Antibody Fv design against a Noviherbaspirillum DUF1488 domain-containing protein

Target sequence: MNQPVSTPRLSPEGVAFTVVVDYARHDCLITTQALCKLRAFDSNDPDADIMGIFKAFEANIHGIARRLAAAGVAGSPLVLRPETFTSPRTQ

Starting Fv, with heavy (HC) and light (LC) chains each numbered sequentially: VH: EVKLEESGGGLVQPGGSMKLSCVASGFKLSAVEVNWVRQSPEKGLDWVAEIRDKDGKVVTHYAESVKGRFTISRDDSKNSVYLQMNNLRPEDTGIYYCTPSGPFKQYWGQGTLVTVSA VL: DVVMTQTPLSLPVSLGDQASISCRSSQSVLYSEGDTWLHWFLQKPGQSPKLLIYKVSNRGSGVPERFSGSGSGTDFTLKISRVEAEDLGVYFCSQDNYESLTFGGGTKLEIK

The predicted pose of the binder on its target:
Amino acid sequence: MNQPVSTPRLSPEGVAFTVVVDYARHDCLITTQALCKLRAFDSNDPDADIMGIFKAFEANIHGIARRLAAAGVAGSPLVLRPETFTSPRTQ
Amino acid sequence: EVKLEESGGGLVQPGGSMKLSCVASGFKLSAVEVNWVRQSPEKGLDWVAEIRDKDGKVVTHYAESVKGRFTISRDDSKNSVYLQMNNLRPEDTGIYYCTPSGPFKQYWGQGTLVTVSA
Amino acid sequence: DVVMTQTPLSLPVSLGDQASISCRSSQSVLYSEGDTWLHWFLQKPGQSPKLLIYKVSNRGSGVPERFSGSGSGTDFTLKISRVEAEDLGVYFCSQDNYESLTFGGGTKLEIK
Repeated sequence: MNQPVSTPRLSPEGVAFTVVVDYARHDCLITTQALCKLRAFDSNDPDADIMGIFKAFEANIHGIARRLAAAGVAGSPLVLRPETFTSPRTQ
Repeated sequence: EVKLEESGGGLVQPGGSMKLSCVASGFKLSAVEVNWVRQSPEKGLDWVAEIRDKDGKVVTHYAESVKGRFTISRDDSKNSVYLQMNNLRPEDTGIYYCTPSGPFKQYWGQGTLVTVSA
Repeated sequence: DVVMTQTPLSLPVSLGDQASISCRSSQSVLYSEGDTWLHWFLQKPGQSPKLLIYKVSNRGSGVPERFSGSGSGTDFTLKISRVEAEDLGVYFCSQDNYESLTFGGGTKLEIK
């Protein structure tokens, strides 16, 4: 029995959403640029709007946000940027 | 529909050169990280090279074993990635895969066989 | 380089069995900001490798729920709750946290 978190909200910067880790809510933002990265390759619909892309990958995005929150990554909101979705290998 | 095809492999003598191609349709190779990975019975899966965009610039990275001998490049007008291989050695023998990757998806082509033998 | 060690090298099973495959790294697979870029691939006979699990525990697109991944630090596990014939092949782990992308040597899942 998983309770939904608050409804995601579109903003100029991206999509705001929340995740719950250890009974604590964490405000999160995935940037428009990060969602465009998903649209460019991972999505089967290159014409999907930003909220459409978010909803198509919502479970994956929540999973990443929860892991980062659990690891103590700082920030309010916790921001998921294009580099969040890019291997750190070539830094 | 997504399609990905490697080509250009074959038999070559040690010290020789060869150029591999990876052509995609259904997505742009410039929008993703693209790796060359090779597979042989002796070494298993062995990463070779990477090309991607970072902050508006094309960046490349190479395995130490191929640095200075191999060059990865991309032609956006042909939606293709290439691997120029020079001064080939027997240990470069294997099936070479082009592996475009996004955060949640990864494609592997069918591979192209490179055999370096006297 | 980070060395990835898989055990067992061969895993004979009966259909319906649970299977467990281990991957150990020579150093911790944890990058700054707390994320772990440890992936699992399946190469079925005569096919190219395909992404199965990314970042420890996330199933790739179309991957059945019987596959699960877990672990942290240097020790990672892939489990198959009930092996089916389509699951046969060679499983590889990889790490993508450090300068070189490196792969485990593979575990062959086969019918005994």

All structures and binding effects here were computed with a model, and none was measured.

Trial 1. The change was LC N97L in CDR-L3, where the asparagine only grazed P88 and R89 in the target's C-terminal tail. Predicted affinity fell sharply, and the starting design remained the baseline. The model could not place the variant confidently on the target, so there were no reliable contacts to explain the loss.

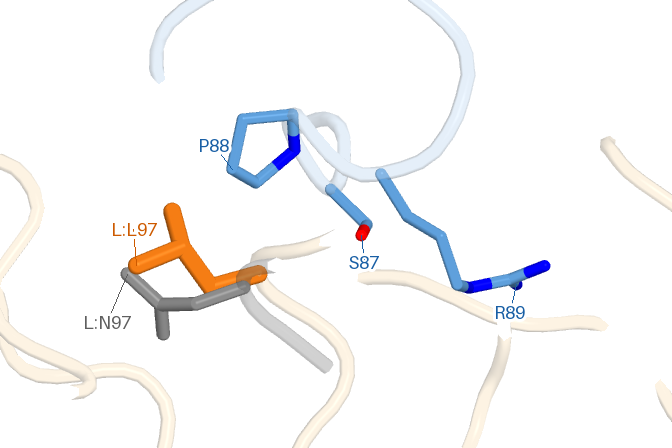
LC N97L near target S87, P88 and R89, with the variant laid onto the earlier pose; in the close-ups the old side chain is gray, the new one orange and the target's residues blue. These views use one predicted model apiece and draw its polar contacts as dashes; a bond that most other predictions lack is treated as absent in the text.

Trial 2. LC Y31F and LC E33K were made together in CDR-L1. The tyrosine had rested on target P88 and hydrogen-bonded to Q91, while the glutamate brushed target L68, A71 and V73. The modelled interaction got stronger, and both changes entered the baseline. LC F31 held no steady contact, and LC K33 only brushed target L68. The hydroxyl's bond was evidently dispensable, but the contacts did not explain the gain or show which change produced it.

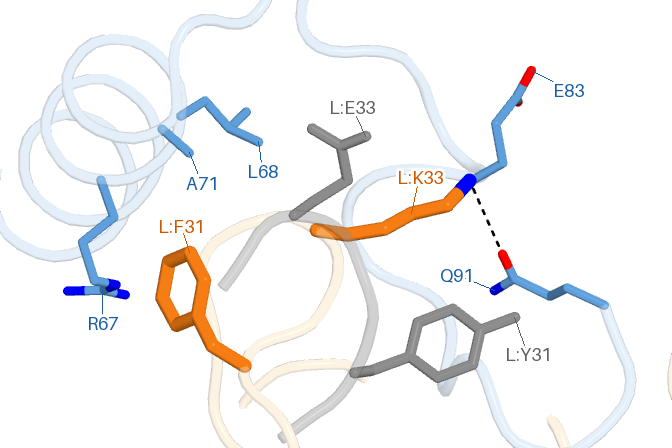
LC E33K and LC Y31F with target R67, L68, A71, E83 and Q91, the old binder laid onto the new pose.

Trial 3. HC P100M in CDR-H3 was paired with LC S32N in CDR-L1. The proline lay against target F41, and the serine had no lasting contact. This variant was a much poorer predicted binder and was dropped. HC M100 still met F41, which HC P103 now reached too, and LC N32 stayed clear of the target. However, HC F27 lost target F41, HC P103 lost K37, and HC F104 lost its backbone hydrogen bond to D42. Removing the proline may have loosened CDR-H3, although that change was not tested alone.

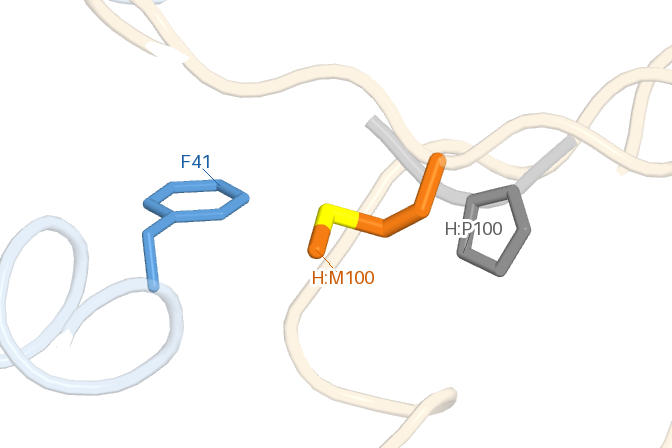
HC P100M beside target F41.

Trial 4. Two glycines were replaced, through HC G102I in CDR-H3 and LC G34E in CDR-L1. The first had been in slight contact with target F41 and D42, the second with target R67 and L68. Predicted affinity was far lower, and the baseline stood. No dependable pose emerged. Glycine allows tight turns and close approaches, so either larger residue could have strained its loop or crowded the target.

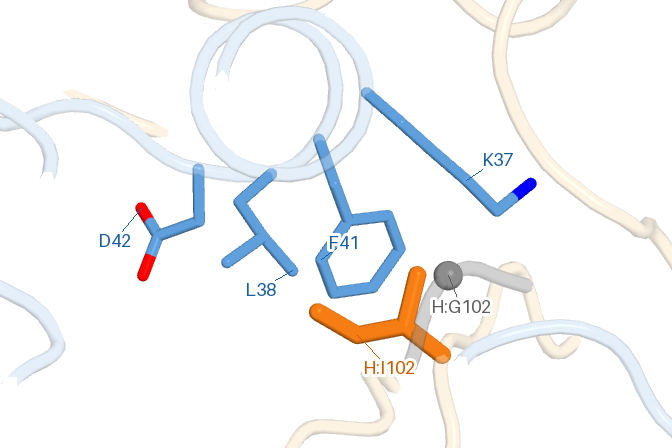
HC G102I with target K37, L38, F41 and D42.

Trial 5. LC N58I altered CDR-L2. The asparagine had hydrogen-bonded to target R67 in the starting design but had no steady partner in the baseline. Predicted affinity rose, and the change was kept. The isoleucine settled against target N60, G63 and I64 on one face of a helix. The glycine there leaves room for a branched nonpolar side chain, and filling that space probably supplied the gain. Elsewhere, HC K54 picked up target Q91 and LC K33 reached A71, while the LC D35 salt bridge to R67, the LC Y54 hydrogen bond to N60 and the packing of HC F104 on D42 disappeared.

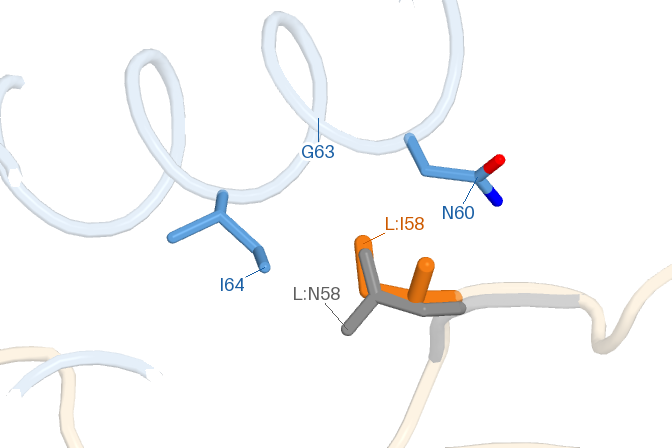
LC N58I with target N60, G63 and I64, the old binder laid onto the new pose.

Trial 6. LC N97L was tried on the updated baseline, where the asparagine still made only glancing contact with target P88 and R89. The variant was a better predicted binder and became the baseline. The leucine lay on P88, and its backbone hydrogen-bonded to the backbone of target R89 and T90. LC F31 gained contact with target T90 and HC E50 packed against R89, while HC R52 and K54 let go of the tail's end. Leucine against proline may have helped align the two backbones. The same change had lowered predicted affinity sharply in trial 1, so its value apparently depended on the LC changes adopted in between.

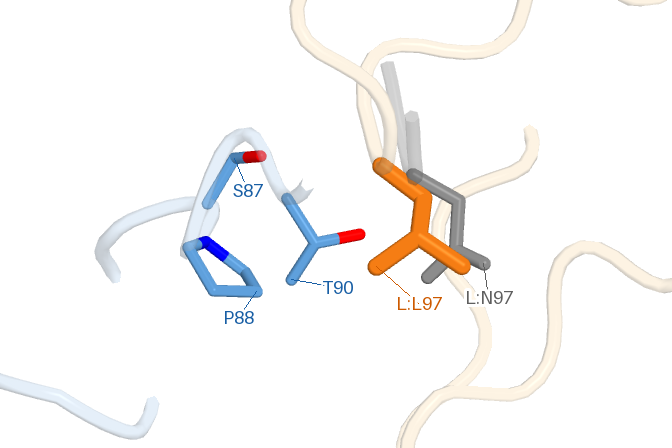
LC N97L with target S87, P88 and T90.

Trial 7. This trial combined HC S101R and HC K105G in CDR-H3 with LC W37V in the framework. The serine had skimmed target F41, the lysine had skimmed F41, D42 and N44, and the tryptophan had spanned target F85, T86, S87 and P88. The modelled interaction got much weaker, and none of the changes was retained. The pose shifted, with HC R101 meeting target S87, HC G105 making no steady contact, and LC V37 reaching only P88. Loss of the broad indole platform under the tail was a plausible cause, but the CDR-H3 changes could also have contributed.

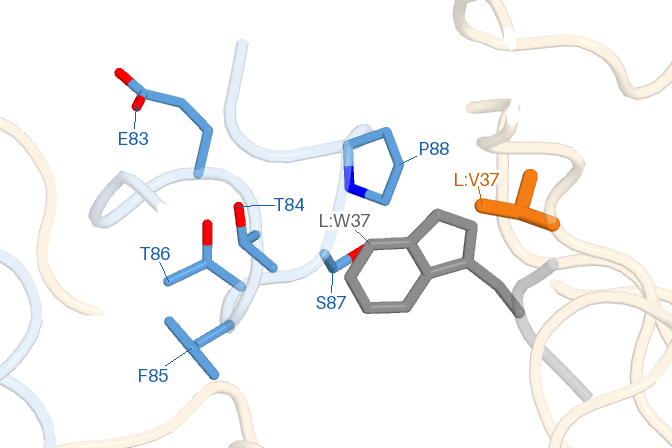
LC W37V with target E83, T84, F85, T86, S87 and P88.

Trial 8. HC S101F was made alone, replacing the serine at the edge of target F41. Predicted affinity fell, leaving the baseline in place. The new ring barely reached F41, so it added bulk without useful packing. HC R52 and Y107 gained hydrogen bonds to the target backbone, but LC L97 lost its backbone bond to R89, LC F31 left T90, and HC E50 no longer packed on R89. The cost may have arisen indirectly at the tail.

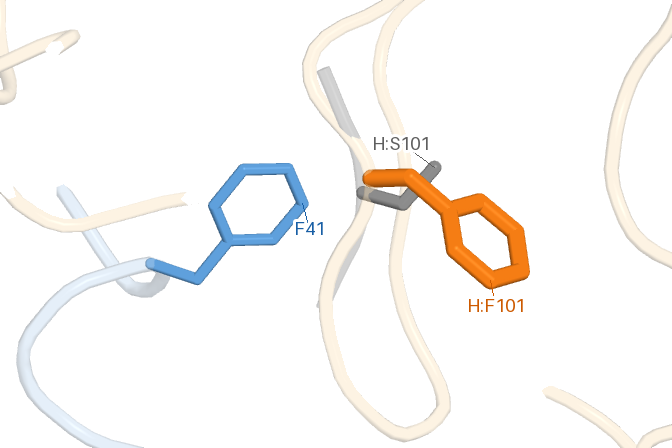
HC S101F beside target F41.

Trial 9. The changes were HC E50Q in CDR-H2, HC P100M and LC F31L. The glutamate had packed against target R89 and formed a salt bridge with it, the proline had touched target F41, and the phenylalanine had covered target P88 and T90. Predicted affinity dropped steeply, and the variant was discarded. Neutral HC Q50 hardly touched R89, which now lay near the like charge of HC R52. LC L31 kept only P88, and although HC M100 held F41, HC F27 and Y107 lost it. Removing an acid from beside the arginine was a likely penalty, though it could not be separated from the other two changes.

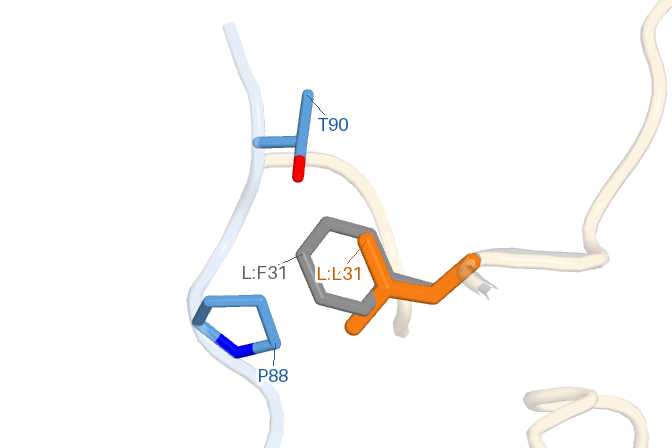
LC F31L with target P88 and T90.

Trial 10. HC R52T shortened a CDR-H2 side chain that lightly touched target S87, P88 and R89. Predicted affinity was essentially unchanged, and the baseline kept its arginine. The threonine made no steady contact, suggesting that this position contributed little despite its proximity to the tail.

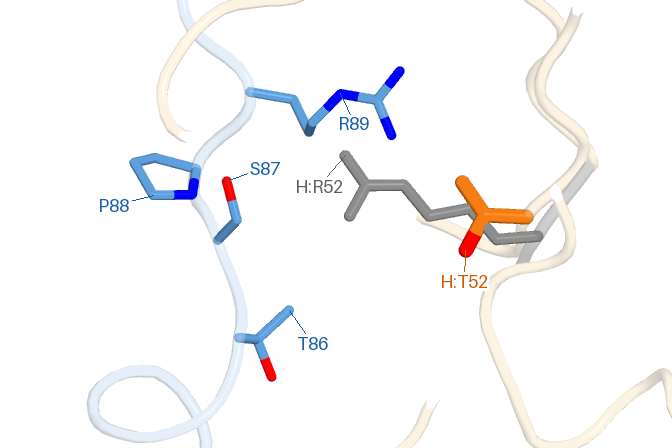
HC R52T with target T86, S87, P88 and R89.

Trial 11. LC L101F replaced a CDR-L3 leucine that sat against target R89. The modelled interaction stayed about as strong, and the change was not adopted. The phenylalanine only grazed R89, and HC E50 lost its packing on that residue. An aromatic ring can stack with arginine, but this one appeared to be tolerated without finding such an arrangement.

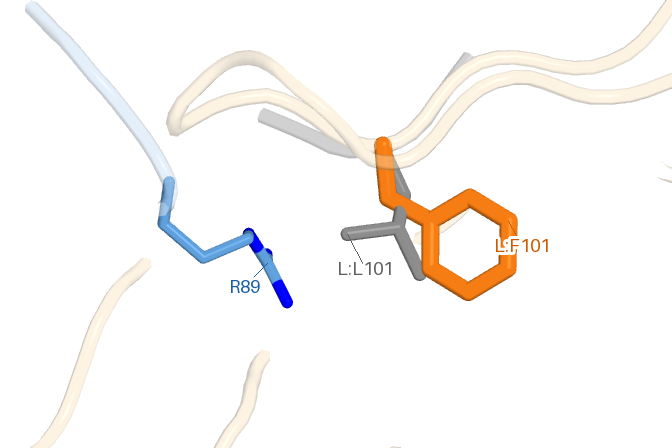
LC L101F beside target R89.

Trial 12. LC F31I exchanged the ring lying on target P88 and T90 for a branched aliphatic side chain. The result was a far poorer predicted binder, so the phenylalanine stayed. Isoleucine reached P88 alone, and LC L97 lost its backbone bonds to both R89 and T90. HC R52 and K54 regained the tail's end, as before trial 6. This single change suggested that a flat ring held the tail in a way that hydrophobicity alone could not, consistent with the leucine variant in trial 9.

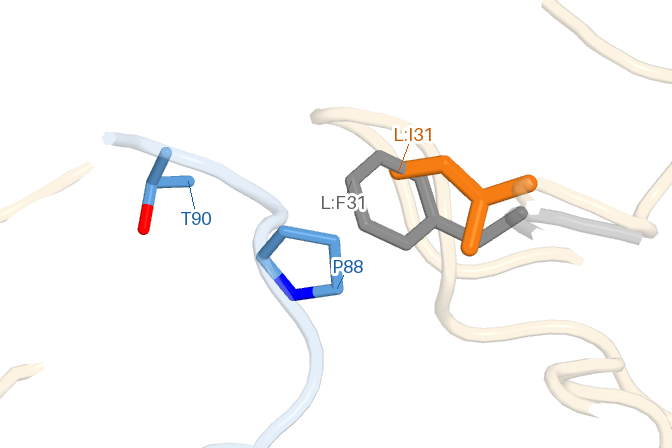
LC F31I with target P88 and T90.

Trial 13. HC G26N in CDR-H1 was combined with LC D35S in CDR-L1. The glycine had no steady contact, and the aspartate only brushed target T84. Predicted affinity was much lower, and both changes were set aside. The Fv adopted a different pose, with HC N26 just reaching target A59 and LC S35 holding no contact. The sparse original contacts did not account for so large an effect, though altered loop shapes might have.

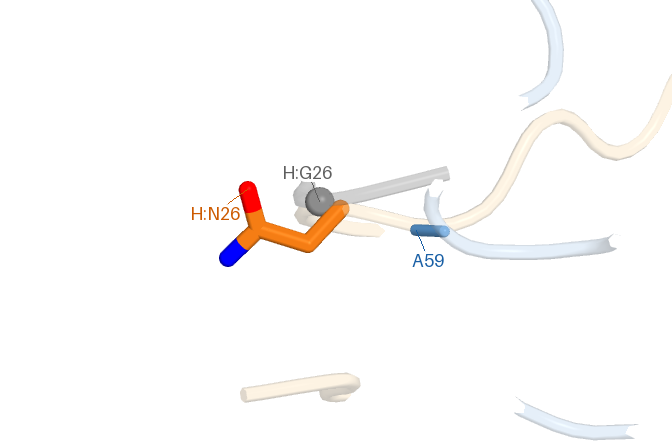
HC G26N near target A59, the old binder laid onto the new pose.

Trial 14. HC S101F, HC K105Q and HC Q106N were introduced together in CDR-H3. The serine had grazed target F41, the lysine had loosely touched F41, D42 and N44, and the glutamine had no stable partner. The modelled interaction got stronger, and all three were carried forward. HC Q105 packed against F41 and framework residue HC V2 joined it, while LC R59 lost a backbone hydrogen bond to target N60. HC F101 still barely met F41, and HC N106 made no steady contact. Fuller enclosure of F41 was the likeliest explanation. Since HC S101F alone had lowered predicted affinity, the gain seemed to need one or both of its companions.

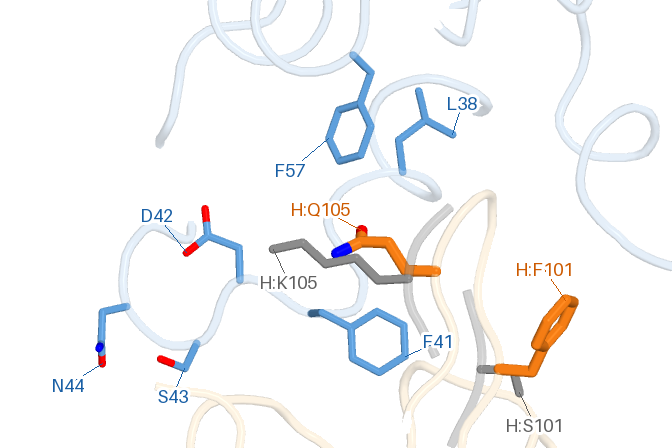
HC K105Q and HC S101F with target L38, F41, D42, S43, N44 and F57.

Trial 15. HC F104T changed the CDR-H3 residue seated among target L38, F57, N60, I61, I64 and F85. Predicted affinity fell a long way, and the baseline was retained. Threonine reached only F57 and N60. HC V2 and F27 also lost target F41, and HC P103 moved from K37 toward F41. A small polar side chain probably left this largely hydrophobic pocket underfilled and the surrounding contacts less well supported.

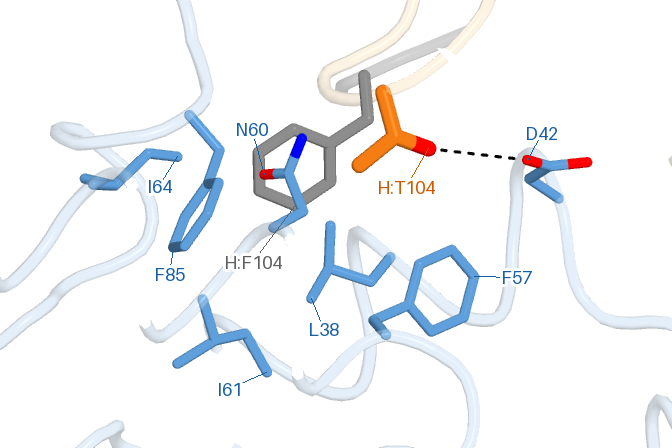
HC F104T with target L38, D42, F57, N60, I61, I64 and F85.

Trial 16. HC Q105D was paired with LC V56Q in CDR-L2. The glutamine had rested on target F41 and the valine on target R67. The variant was a poorer predicted binder and was not kept. LC Q56 preserved the packing on R67 and added a hydrogen bond, but HC D105 barely reached F41, and HC P103 lost target K37. A short, charged side chain probably suited the aromatic surface less well, although the LC change was not ruled out.

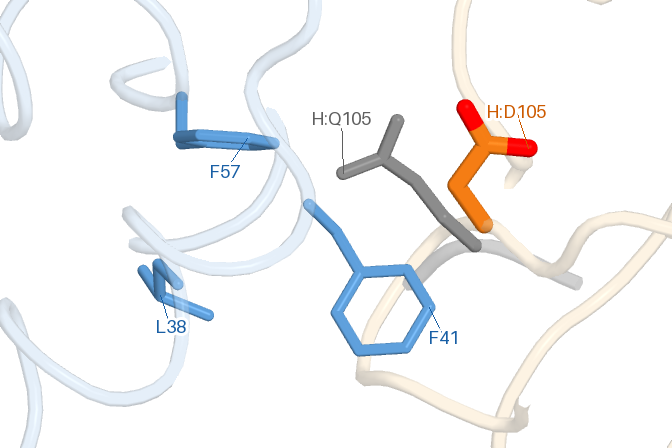
HC Q105D with target L38, F41 and F57.

The best design came from trial 14 and carried HC S101F, K105Q and Q106N with LC Y31F, E33K, N58I and N97L. Its predicted affinity was far higher than the starting design's, and its interface was modelled with confidence.

Final sequence: VH: EVKLEESGGGLVQPGGSMKLSCVASGFKLSAVEVNWVRQSPEKGLDWVAEIRDKDGKVVTHYAESVKGRFTISRDDSKNSVYLQMNNLRPEDTGIYYCTPFGPFQNYWGQGTLVTVSA VL: DVVMTQTPLSLPVSLGDQASISCRSSQSVLFSKGDTWLHWFLQKPGQSPKLLIYKVSIRGSGVPERFSGSGSGTDFTLKISRVEAEDLGVYFCSQDLYESLTFGGGTKLEIK

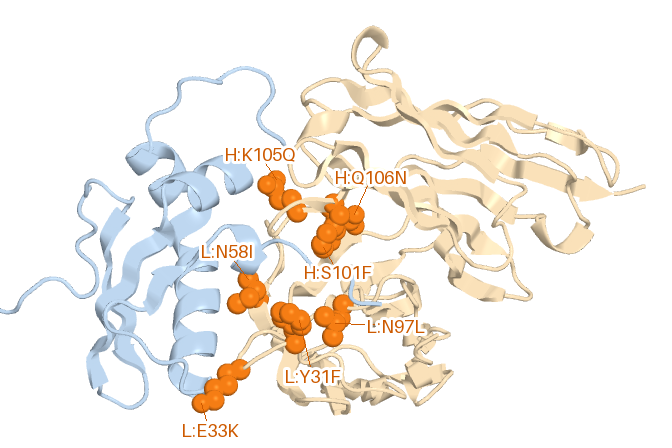
The whole final complex, with the target pale blue, the binder pale orange and side chains that differ from the start shown as orange spheres.

On the folded body of the target, the predictions favored a large aromatic residue at HC 104 to fill the pocket formed by target L38, F57, I61, I64 and F85, and a branched nonpolar residue at LC 58 against the helix at N60, G63 and I64. Target F41 was best surrounded by uncharged side chains, supplied by HC V2, F27, V32, P100, Q105 and Y107.

Along the target's tail, they favored an aromatic ring at LC 31 over P88, and leucine at LC 97 once the other LC changes were present, with CDR-L3 bonding to the backbone of R89 and T90. The best design also kept LC W37 beneath target T84 to P88 and the acids HC E33 and E50 paired with R89, though none of these was tested alone. HC 52 and LC 101 each tolerated a substitution.

The clearest changes to avoid were a small polar residue at HC 104 and an aliphatic one at LC 31. Replacing HC P100, LC W37, HC E50, LC D35 or the loop glycines HC G26, HC G102 and LC G34 also accompanied large predicted losses, as did LC S32N, but only in combinations. Because LC N97L and HC S101F each appeared in both stronger and weaker predicted binders, a change needed judging in the design that would carry it.